The target is a bacterial DUF937 domain-containing protein.

Target sequence: MDWMQIIKIGAEYIQNNDDESTTGIDVENITQALQGVLGGEGGSIDITSLIAKAQSGGLMEIVSSWIGSGENAPIDPDTVTQLVSNDKVQQLAQQLGISQESAKKALADALPAVVDQATNEDPSLAEQLLSQVGGLQGAMDMIKKLF

Starting binder: SEEEENDRRFREFMRRSAELVRRYSRGDMEAKRELKRTYEDGVRYFRERGLARDLAIFVNFTLMGLLEAREILRRRQ

Backbone model:
Amino acid sequence: MDWMQIIKIGAEYIQNNDDESTTGIDVENITQALQGVLGGEGGSIDITSLIAKAQSGGLMEIVSSWIGSGENAPIDPDTVTQLVSNDKVQQLAQQLGISQESAKKALADALPAVVDQATNEDPSLAEQLLSQVGGLQGAMDMIKKLF
Amino acid sequence: SEEEENDRRFREFMRRSAELVRRYSRGDMEAKRELKRTYEDGVRYFRERGLARDLAIFVNFTLMGLLEAREILRRRQ
């Protein structure tokens, strides 16, 4: 499954949520807007940046549920700005013609599925997560020093 | 199933690690000792079962949590 198909899954969650302002928007328009907000410079979500934001925001339990196997923990719309900058929330709201509150809800509805699918479908994710510290052994060596 | 049990255990290890990092960041040294045990147990669990993806994620979360806790505690000195 490629990145745009993953984004479309997220857009479908938005189109099928309980917010009348987004359920009436064509899924293709939601897909394009969501790509603009969640796509990094490489054209897909930046998992390393997401983890850093989750640590800073105290959201590691929630984000780890999206990255790991199993059920995804929900995130509150007001909390989602810890993971997606306020500028990106405003961009989504503007592109879809919806309120910022509806944009936060849309992101809260879509983000767990997008991250889950992206991390399940990308076989290089584990390498991406560990590349900063010299791979798995490098990370484990550092942990030993920190205890 | 085995797959469901492994998913549940992964979430438990991640949740426990995050909780212990928060306690350690506040200066709870018992939480640091518990975090070491949790890390060692999780690494053993994932390695024994060939769960390489879960192992990599868990190790990375533990490292980032320890670095964050160390920085918070350094600033309080």
């Amino acid at each position: 499954m490629d990145w745009m198909q993953i984004i479309k899954i997220g857009a479908e969650y938005i189109q099928n949520n309980d917010d009348e302002s987004t359920t009436g928007i064509d899924v293709e328009n939601i897909t394009q807007a969501l790509q603009g907000v969640l796509g990094g410079e490489g054209g897909s979500i930046d998992i390393t940046s997401l983890i850093a934001k989750a640590q800073s925001g105290g959201l590691m339990e929630i984000v780890s549920s999206w990255i790991g196997s199993g059920e995804n923990a929900p995130i509150d719309p007001d909390t989602v700005t810890q993971l997606v900058s306020n500028d990106k929330v405003q961009q989504l709201a503007q592109q879809l013609g919806i309120s910022q509150e509806s944009a936060k809800k849309a992101l809260a509805d879509a983000l767990p599925a997008v991250v889950d699918q992206a991390t399940n479908e990308d076989p290089s994710l584990a390498e991406q997560l560990l590349s900063q510290v010299g791979g798995l052994q490098g990370a484990m060596d550092m942990i030993k020093k920190l205890f | 199933s085995e797959e469901e049990e492994n998913d549940r255990r992964f979430r438990e290890f991640m949740r426990r690690s995050a909780e212990l990092v928060r306690r350690y960041s506040r200066g709870d040294m018992e939480a640091k000792r518990e975090l070491k045990r949790t890390y060692e147990d999780g690494v053993r669990y994932f390695r024994e079962r060939g769960l390489a993806r879960d192992l990599a994620i868990f190790v990375n979360f533990t490292l980032m949590g320890l670095l964050e806790a160390r920085e918070i505690l350094r600033r309080r000195q």

All structures and binding outcomes here are computed predictions, and none has been measured in the lab.

## Round 1: I57→Y

Binder I57, on helix 3, rests against target I67 and L129. With tyrosine there, computed binding goes up sharply, and this design becomes the reference, the running best on which further edits are made. Y57 keeps both partners and adds target T119 and A126, so the larger ring probably fills a mostly nonpolar patch that isoleucine only partly covers.

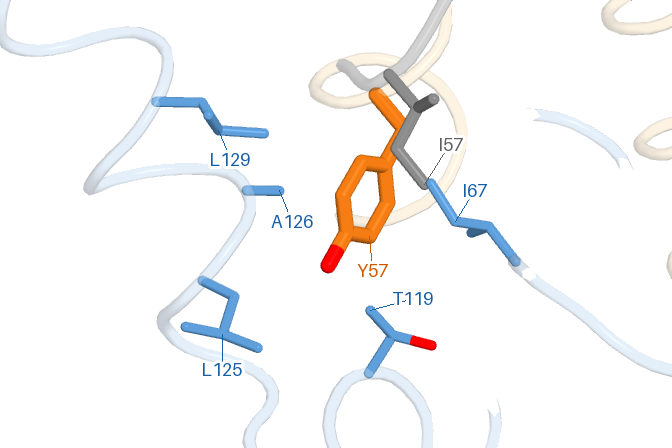
I57→Y, with the old side chain in gray, the new one in orange, and target I67, T119, L125, A126 and L129 in blue. In every panel, a dashed line is a polar contact in that particular model; only those that persist from model to model count as bonds in the text.

## Round 2: R47→Y

On binder helix 2, R47 lies against target M140. The tyrosine variant ranks far lower and is dropped. Y47 meets target L136 instead, while binder L55 loses L136 and binder V43 loses M140. The ring seems to disrupt packing that its neighbors already provide.

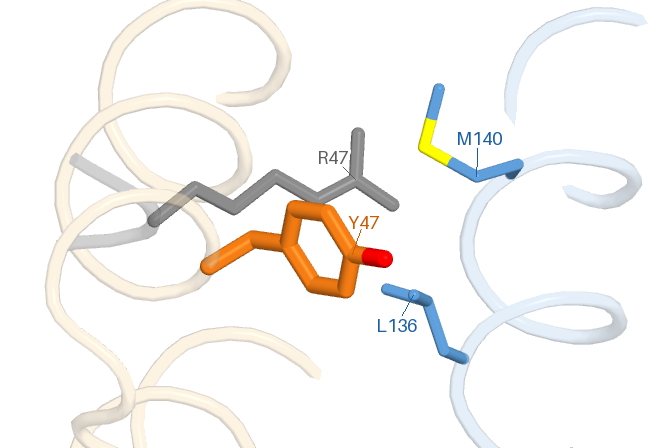
R47→Y beside target L136 and M140.

## Round 3: R53→Q + Y57→R

Binder R53, on helix 3, hydrogen-bonds to the backbone of target T119, and Y57 covers target I67, T119, A126 and L129. Together the edits are predicted to impair binding severely. Neither new residue holds a lasting contact, and the binder shifts. Putting a charge into the nonpolar site of Y57 is a plausible cause, though either edit could contribute.

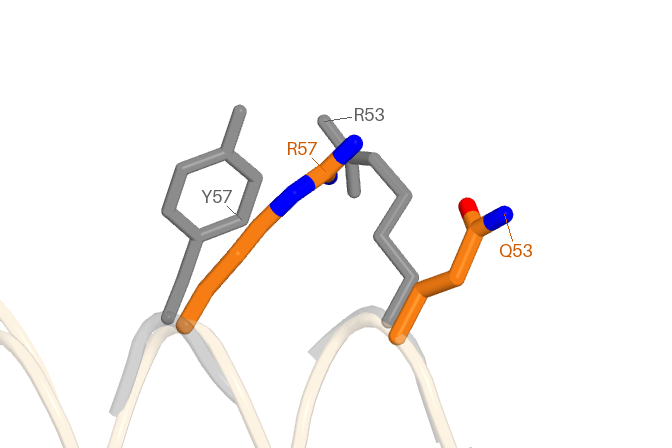
R53→Q + Y57→R, with the old binder overlaid on the new pose and no target residue near enough to draw.

## Round 4: V21→A + R47→E

Binder V21, on helix 1, has no stable contact with the target, while R47 leans on target M140. The pair ranks higher and becomes the reference. A21 stays off the target, E47 only grazes M140, and binder R22 gains packing against target E61. These small changes don't explain the gain or show which edit supplies it.

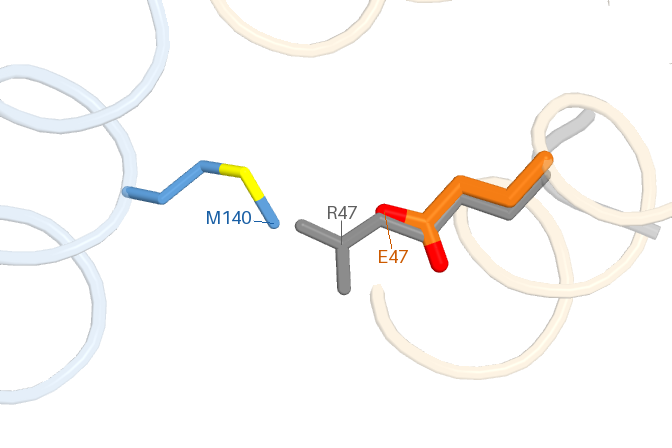
R47→E next to target M140.

## Round 5: N60→F + T62→V

On binder helix 3, N60 hydrogen-bonds to target Q55 and touches L129 and L130, while T62 meets target I143. Computed binding goes down, so the reference stands. F60 keeps both leucines and reaches target T48 and I51, but gives up the hydrogen bond. V62 still meets I143. The lost polar contact may outweigh the added packing, but this pair cannot separate the edits.

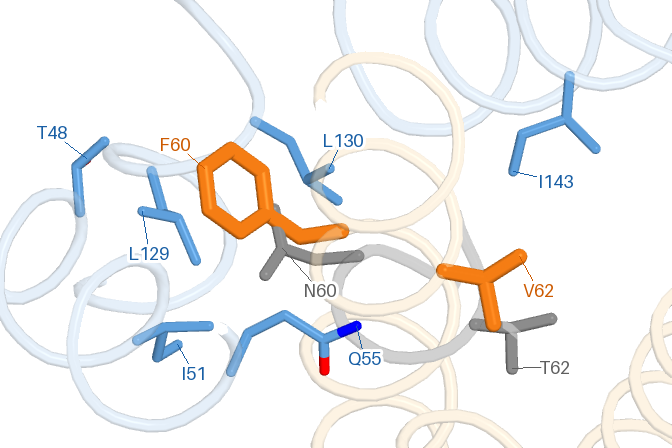
N60→F + T62→V among target T48, I51, Q55, L129, L130 and I143.

## Round 6: N60→F

This time binder N60, with its bond to target Q55 and its two leucine contacts, changes alone. The design ranks lower than the reference. F60 adds target I51 but loses the bond, and neighboring binder F61 also lets go of Q55. Two adjacent phenylalanines may crowd each other in this part of the site.

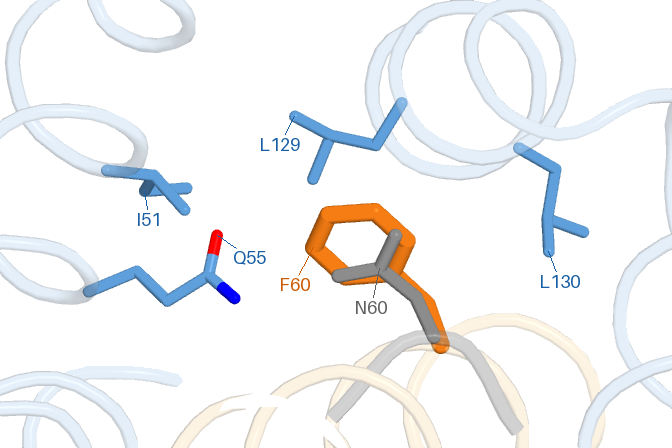
N60→F with target I51, Q55, L129 and L130.

## Round 7: M64→Q + G65→A

Further along binder helix 3, M64 sits against target Q55 and M60, and G65 just brushes that same methionine. Computed binding drops steeply. Q64 finds no steady partner, and A65 only skims target Q55. Glutamine may be too polar for this spot, or the added methyl group may be awkward so close to the target.

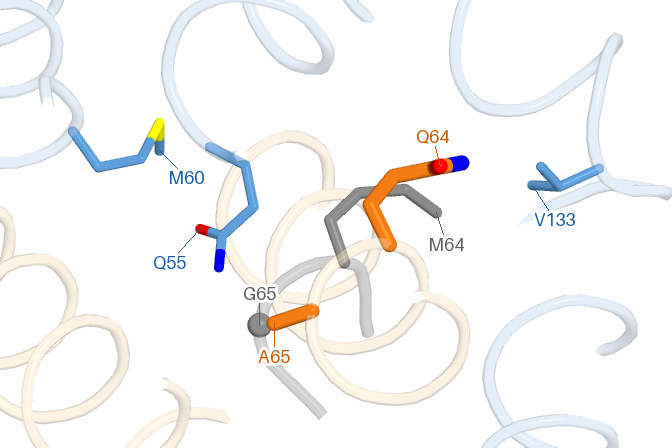
M64→Q + G65→A near target Q55, M60 and V133.

## Round 8: Y39→I + F61→I

Binder Y39, on helix 2, touches target I143 and F147. F61, on helix 3, is surrounded by target I51, Q55, M60, V63, S64 and I67. This variant ranks much lower. I39 retains both partners, whereas I61 reaches only I51 and M60. Shrinking the side chain at 61 with nothing to compensate is a likely cost, although the edit at 39 may matter too.

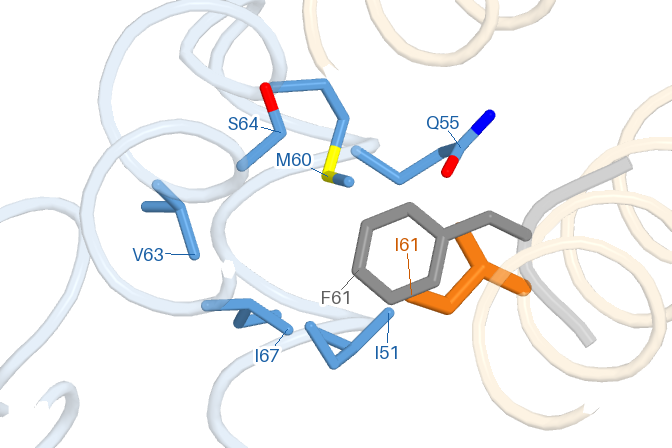
F61→I amid target I51, Q55, M60, V63, S64 and I67.

## Round 9: F61→M + E68→V

The broadly packed binder F61 changes along with E68, a helix 3 residue in faint contact with target Q55 and S56. The prediction is a large loss of binding. M61 holds only target M60, and V68 has no persistent contact. Flexible methionine appears to be a poor substitute for the flat ring, though its effect is not isolated.

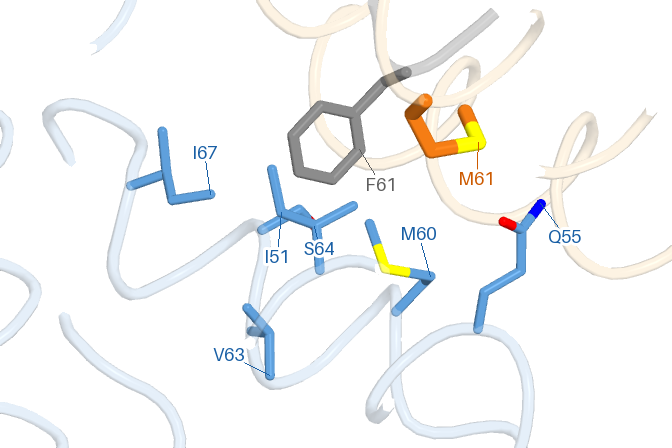
F61→M with target I51, Q55, M60, V63, S64 and I67.

## Round 10: K36→Y + R53→F

Binder K36, on helix 2, lies along target F147, and R53 only lightly touches target T119, N120 and A126 in this reference. Computed binding goes far down. Y36 stays on F147, while F53 settles among target I47, I67, T119, L125, A126 and L129, and the binder repositions. F53 may be competing for the patch used by binder Y57, which now contacts target I51 and M60. Richer packing at one residue need not improve the whole interface.

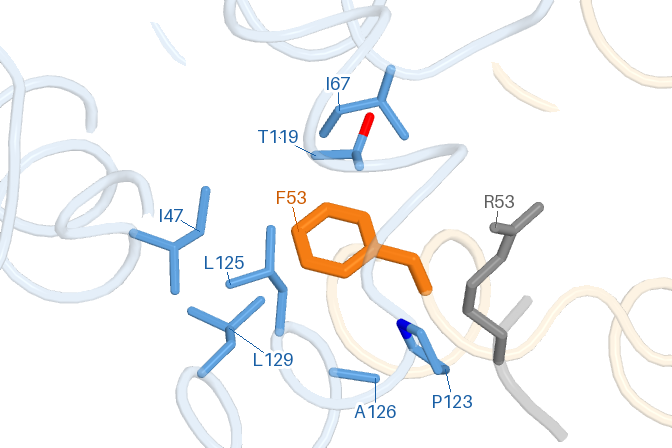
R53→F among target I47, I67, T119, P123, L125, A126 and L129.

## Round 11: E19→K + L63→A

Binder E19, on helix 1, hardly reaches target E61, whereas L63, on helix 3, nestles among target V133, A139, M142 and I143. The result ranks far below the reference. K19 remains just as marginal, and A63 keeps only I143. An unfilled hydrophobic pocket is the likelier explanation, though the charge reversal is not tested separately.

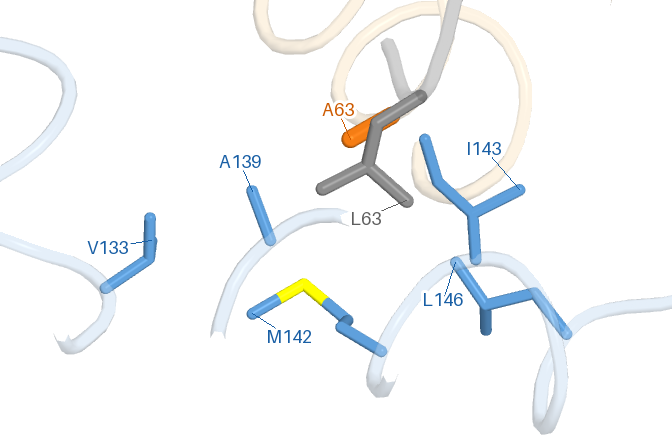
L63→A facing target V133, A139, M142, I143 and L146.

## Round 12: N60→F + F61→A

Binder N60 bonds to target Q55 and touches L129 and L130, while binder F61 spans target I51, Q55, M60, V63, S64 and I67. The combination is predicted to improve binding and becomes the reference. F60 lies against target T48, I51, L129 and L130, and A61 makes only glancing contacts. On helix 1, binder D7 gains hydrogen bonds to the backbone of target S69 and G70 as binder R11 leaves them.

Since N60→F alone ranks lower, its value depends on its neighbor. Alanine probably makes room for the new ring, which in turn compensates for the one removed.

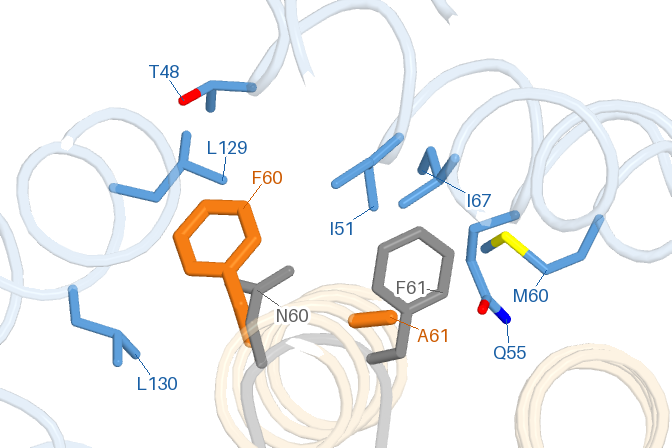
N60→F + F61→A with target T48, I51, Q55, M60, I67, L129 and L130.

## Round 13: F60→H

Binder F60 now contacts target T48, I51, L129 and L130. Histidine leaves computed binding about the same, and the reference keeps phenylalanine. H60 touches only T48 and L129, which suggests that a smaller, more polar ring is enough here.

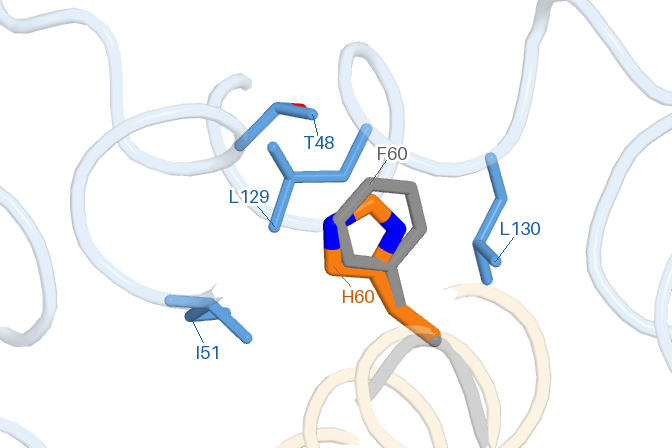
F60→H beside target T48, I51, L129 and L130.

## Round 14: F10→M + R53→S

Binder F10, on helix 1, covers target S64, I67 and G68. R53 now hydrogen-bonds to the backbone of target I67 and T119, and also to the T119 and N120 side chains. Replacing both sends computed binding sharply down. M10 has no firm contact, S53 touches only target P123, and the binder moves, losing the D7 hydrogen bonds. Either the ring or the long hydrogen-bond donor, or both, probably helps hold the binder in position.

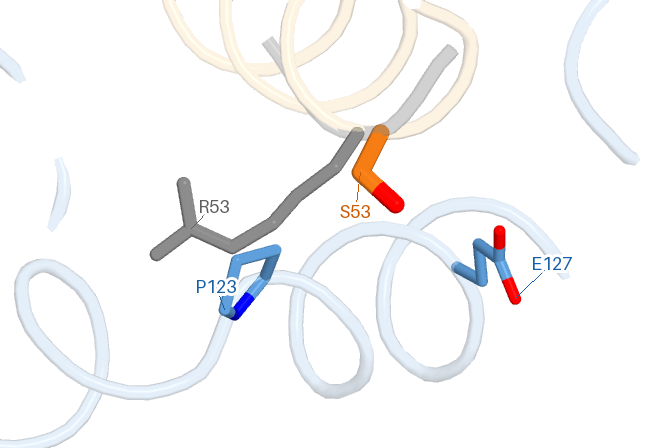
R53→S near target P123 and E127, with the old binder overlaid on the new pose.

## Round 15: K32→F + T62→M

Binder K32, on helix 2, touches target F147, and T62 touches target I143. The ranking is essentially unchanged, so neither edit is kept. F32 and M62 have the same partners as before, and their extra hydrophobic bulk apparently finds little more to cover.

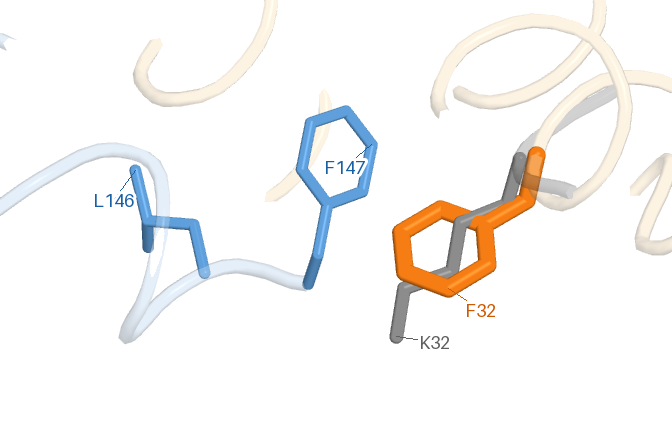
K32→F next to target L146 and F147.

## Round 16: Y57→D

Binder Y57 still sits against target I67, T119, A126 and L129. Aspartate is predicted to impair binding greatly. D57 makes no stable contact, the pose changes, and binder D7 loses its bonds to the target backbone. This single edit supports the idea that the patch favors a large, uncharged side chain.

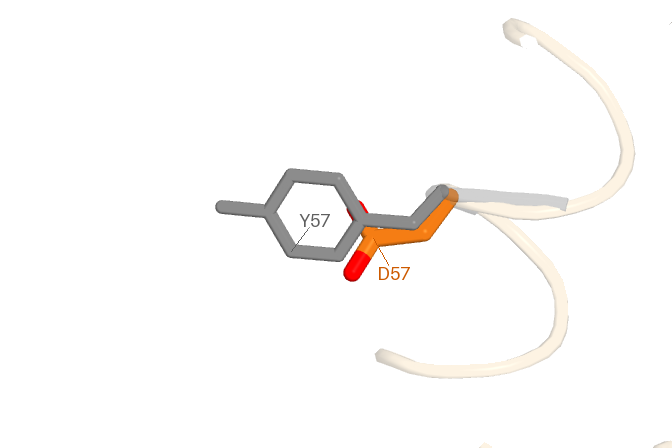
Y57→D, with the old binder superimposed on the new pose and no target residue close enough to show.

## Round 17: G65→P

Binder G65 makes only slight contact with target Q55. With proline, the design ranks lower and is set aside. P65 does pack against Q55, but proline lacks the backbone NH needed for helical hydrogen bonding, so strain in helix 3 probably outweighs that contact.

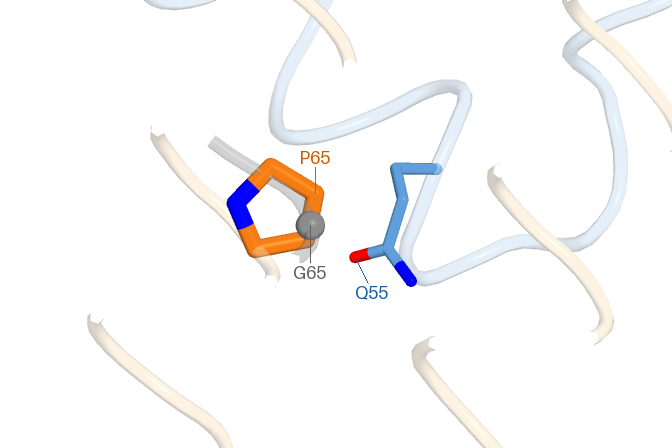
G65→P beside target Q55.

## Round 18: L66→Y

Binder L66, on helix 3, fits against target I143, L146 and F147. Computed binding goes down with tyrosine, so leucine stays. Y66 keeps L146 and F147 and bonds to the L146 backbone, but loses I143. Binder T62 also loses I143, and binder K32 loses F147. The longer side chain may be wedging this cluster apart.

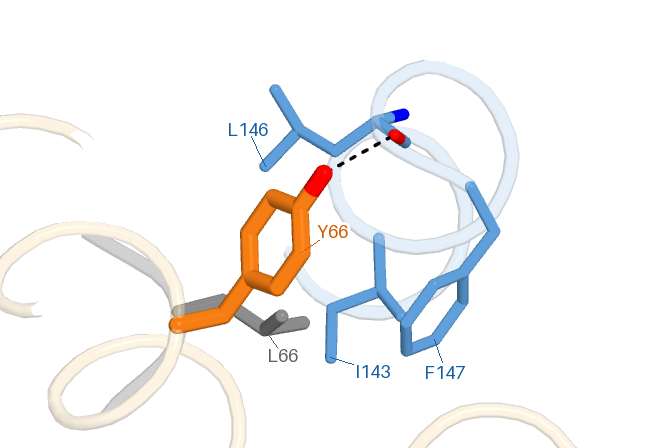
L66→Y with target I143, L146 and F147.

## The best design and what the target favors

The best design comes from round 12 and carries V21→A + R47→E + I57→Y + N60→F + F61→A. It ranks far higher than the start, and its interface is predicted with confidence.

Final binder: SEEEENDRRFREFMRRSAELARRYSRGDMEAKRELKRTYEDGVRYFEERGLARDLAYFVFATLMGLLEAREILRRRQ

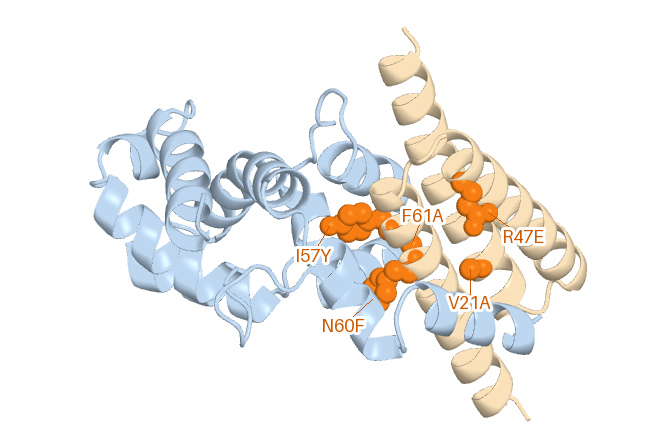
The final complex, with the target in pale blue, the binder in pale orange and the side chains that differ from the start as orange spheres.

The predictions favor a largely hydrophobic face on binder helix 3. The clearest preference is for tyrosine at 57, against target I67, T119, A126 and L129. Binder positions 60 and 61 do best with one ring between them, preferably phenylalanine or histidine at 60 beside alanine at 61. Leucines at 63 and 66 suit the target's C-terminal hydrophobic surface, which binder Y39 also covers.

Binder F10 and R53 appear to steady the pose around target I67, through aromatic packing and hydrogen bonds respectively, although neither is tested alone. Binder positions 32 and 62 accept larger hydrophobic residues with no predicted gain.

The predictions argue against a charge at binder position 57, phenylalanines at both 60 and 61, tyrosine at 47 or 66, and proline at 65. Paired edits also suggest avoiding a small residue at 63, a polar one at 64, a competing ring at 53, or removal of the ring at 61 without adding one at 60.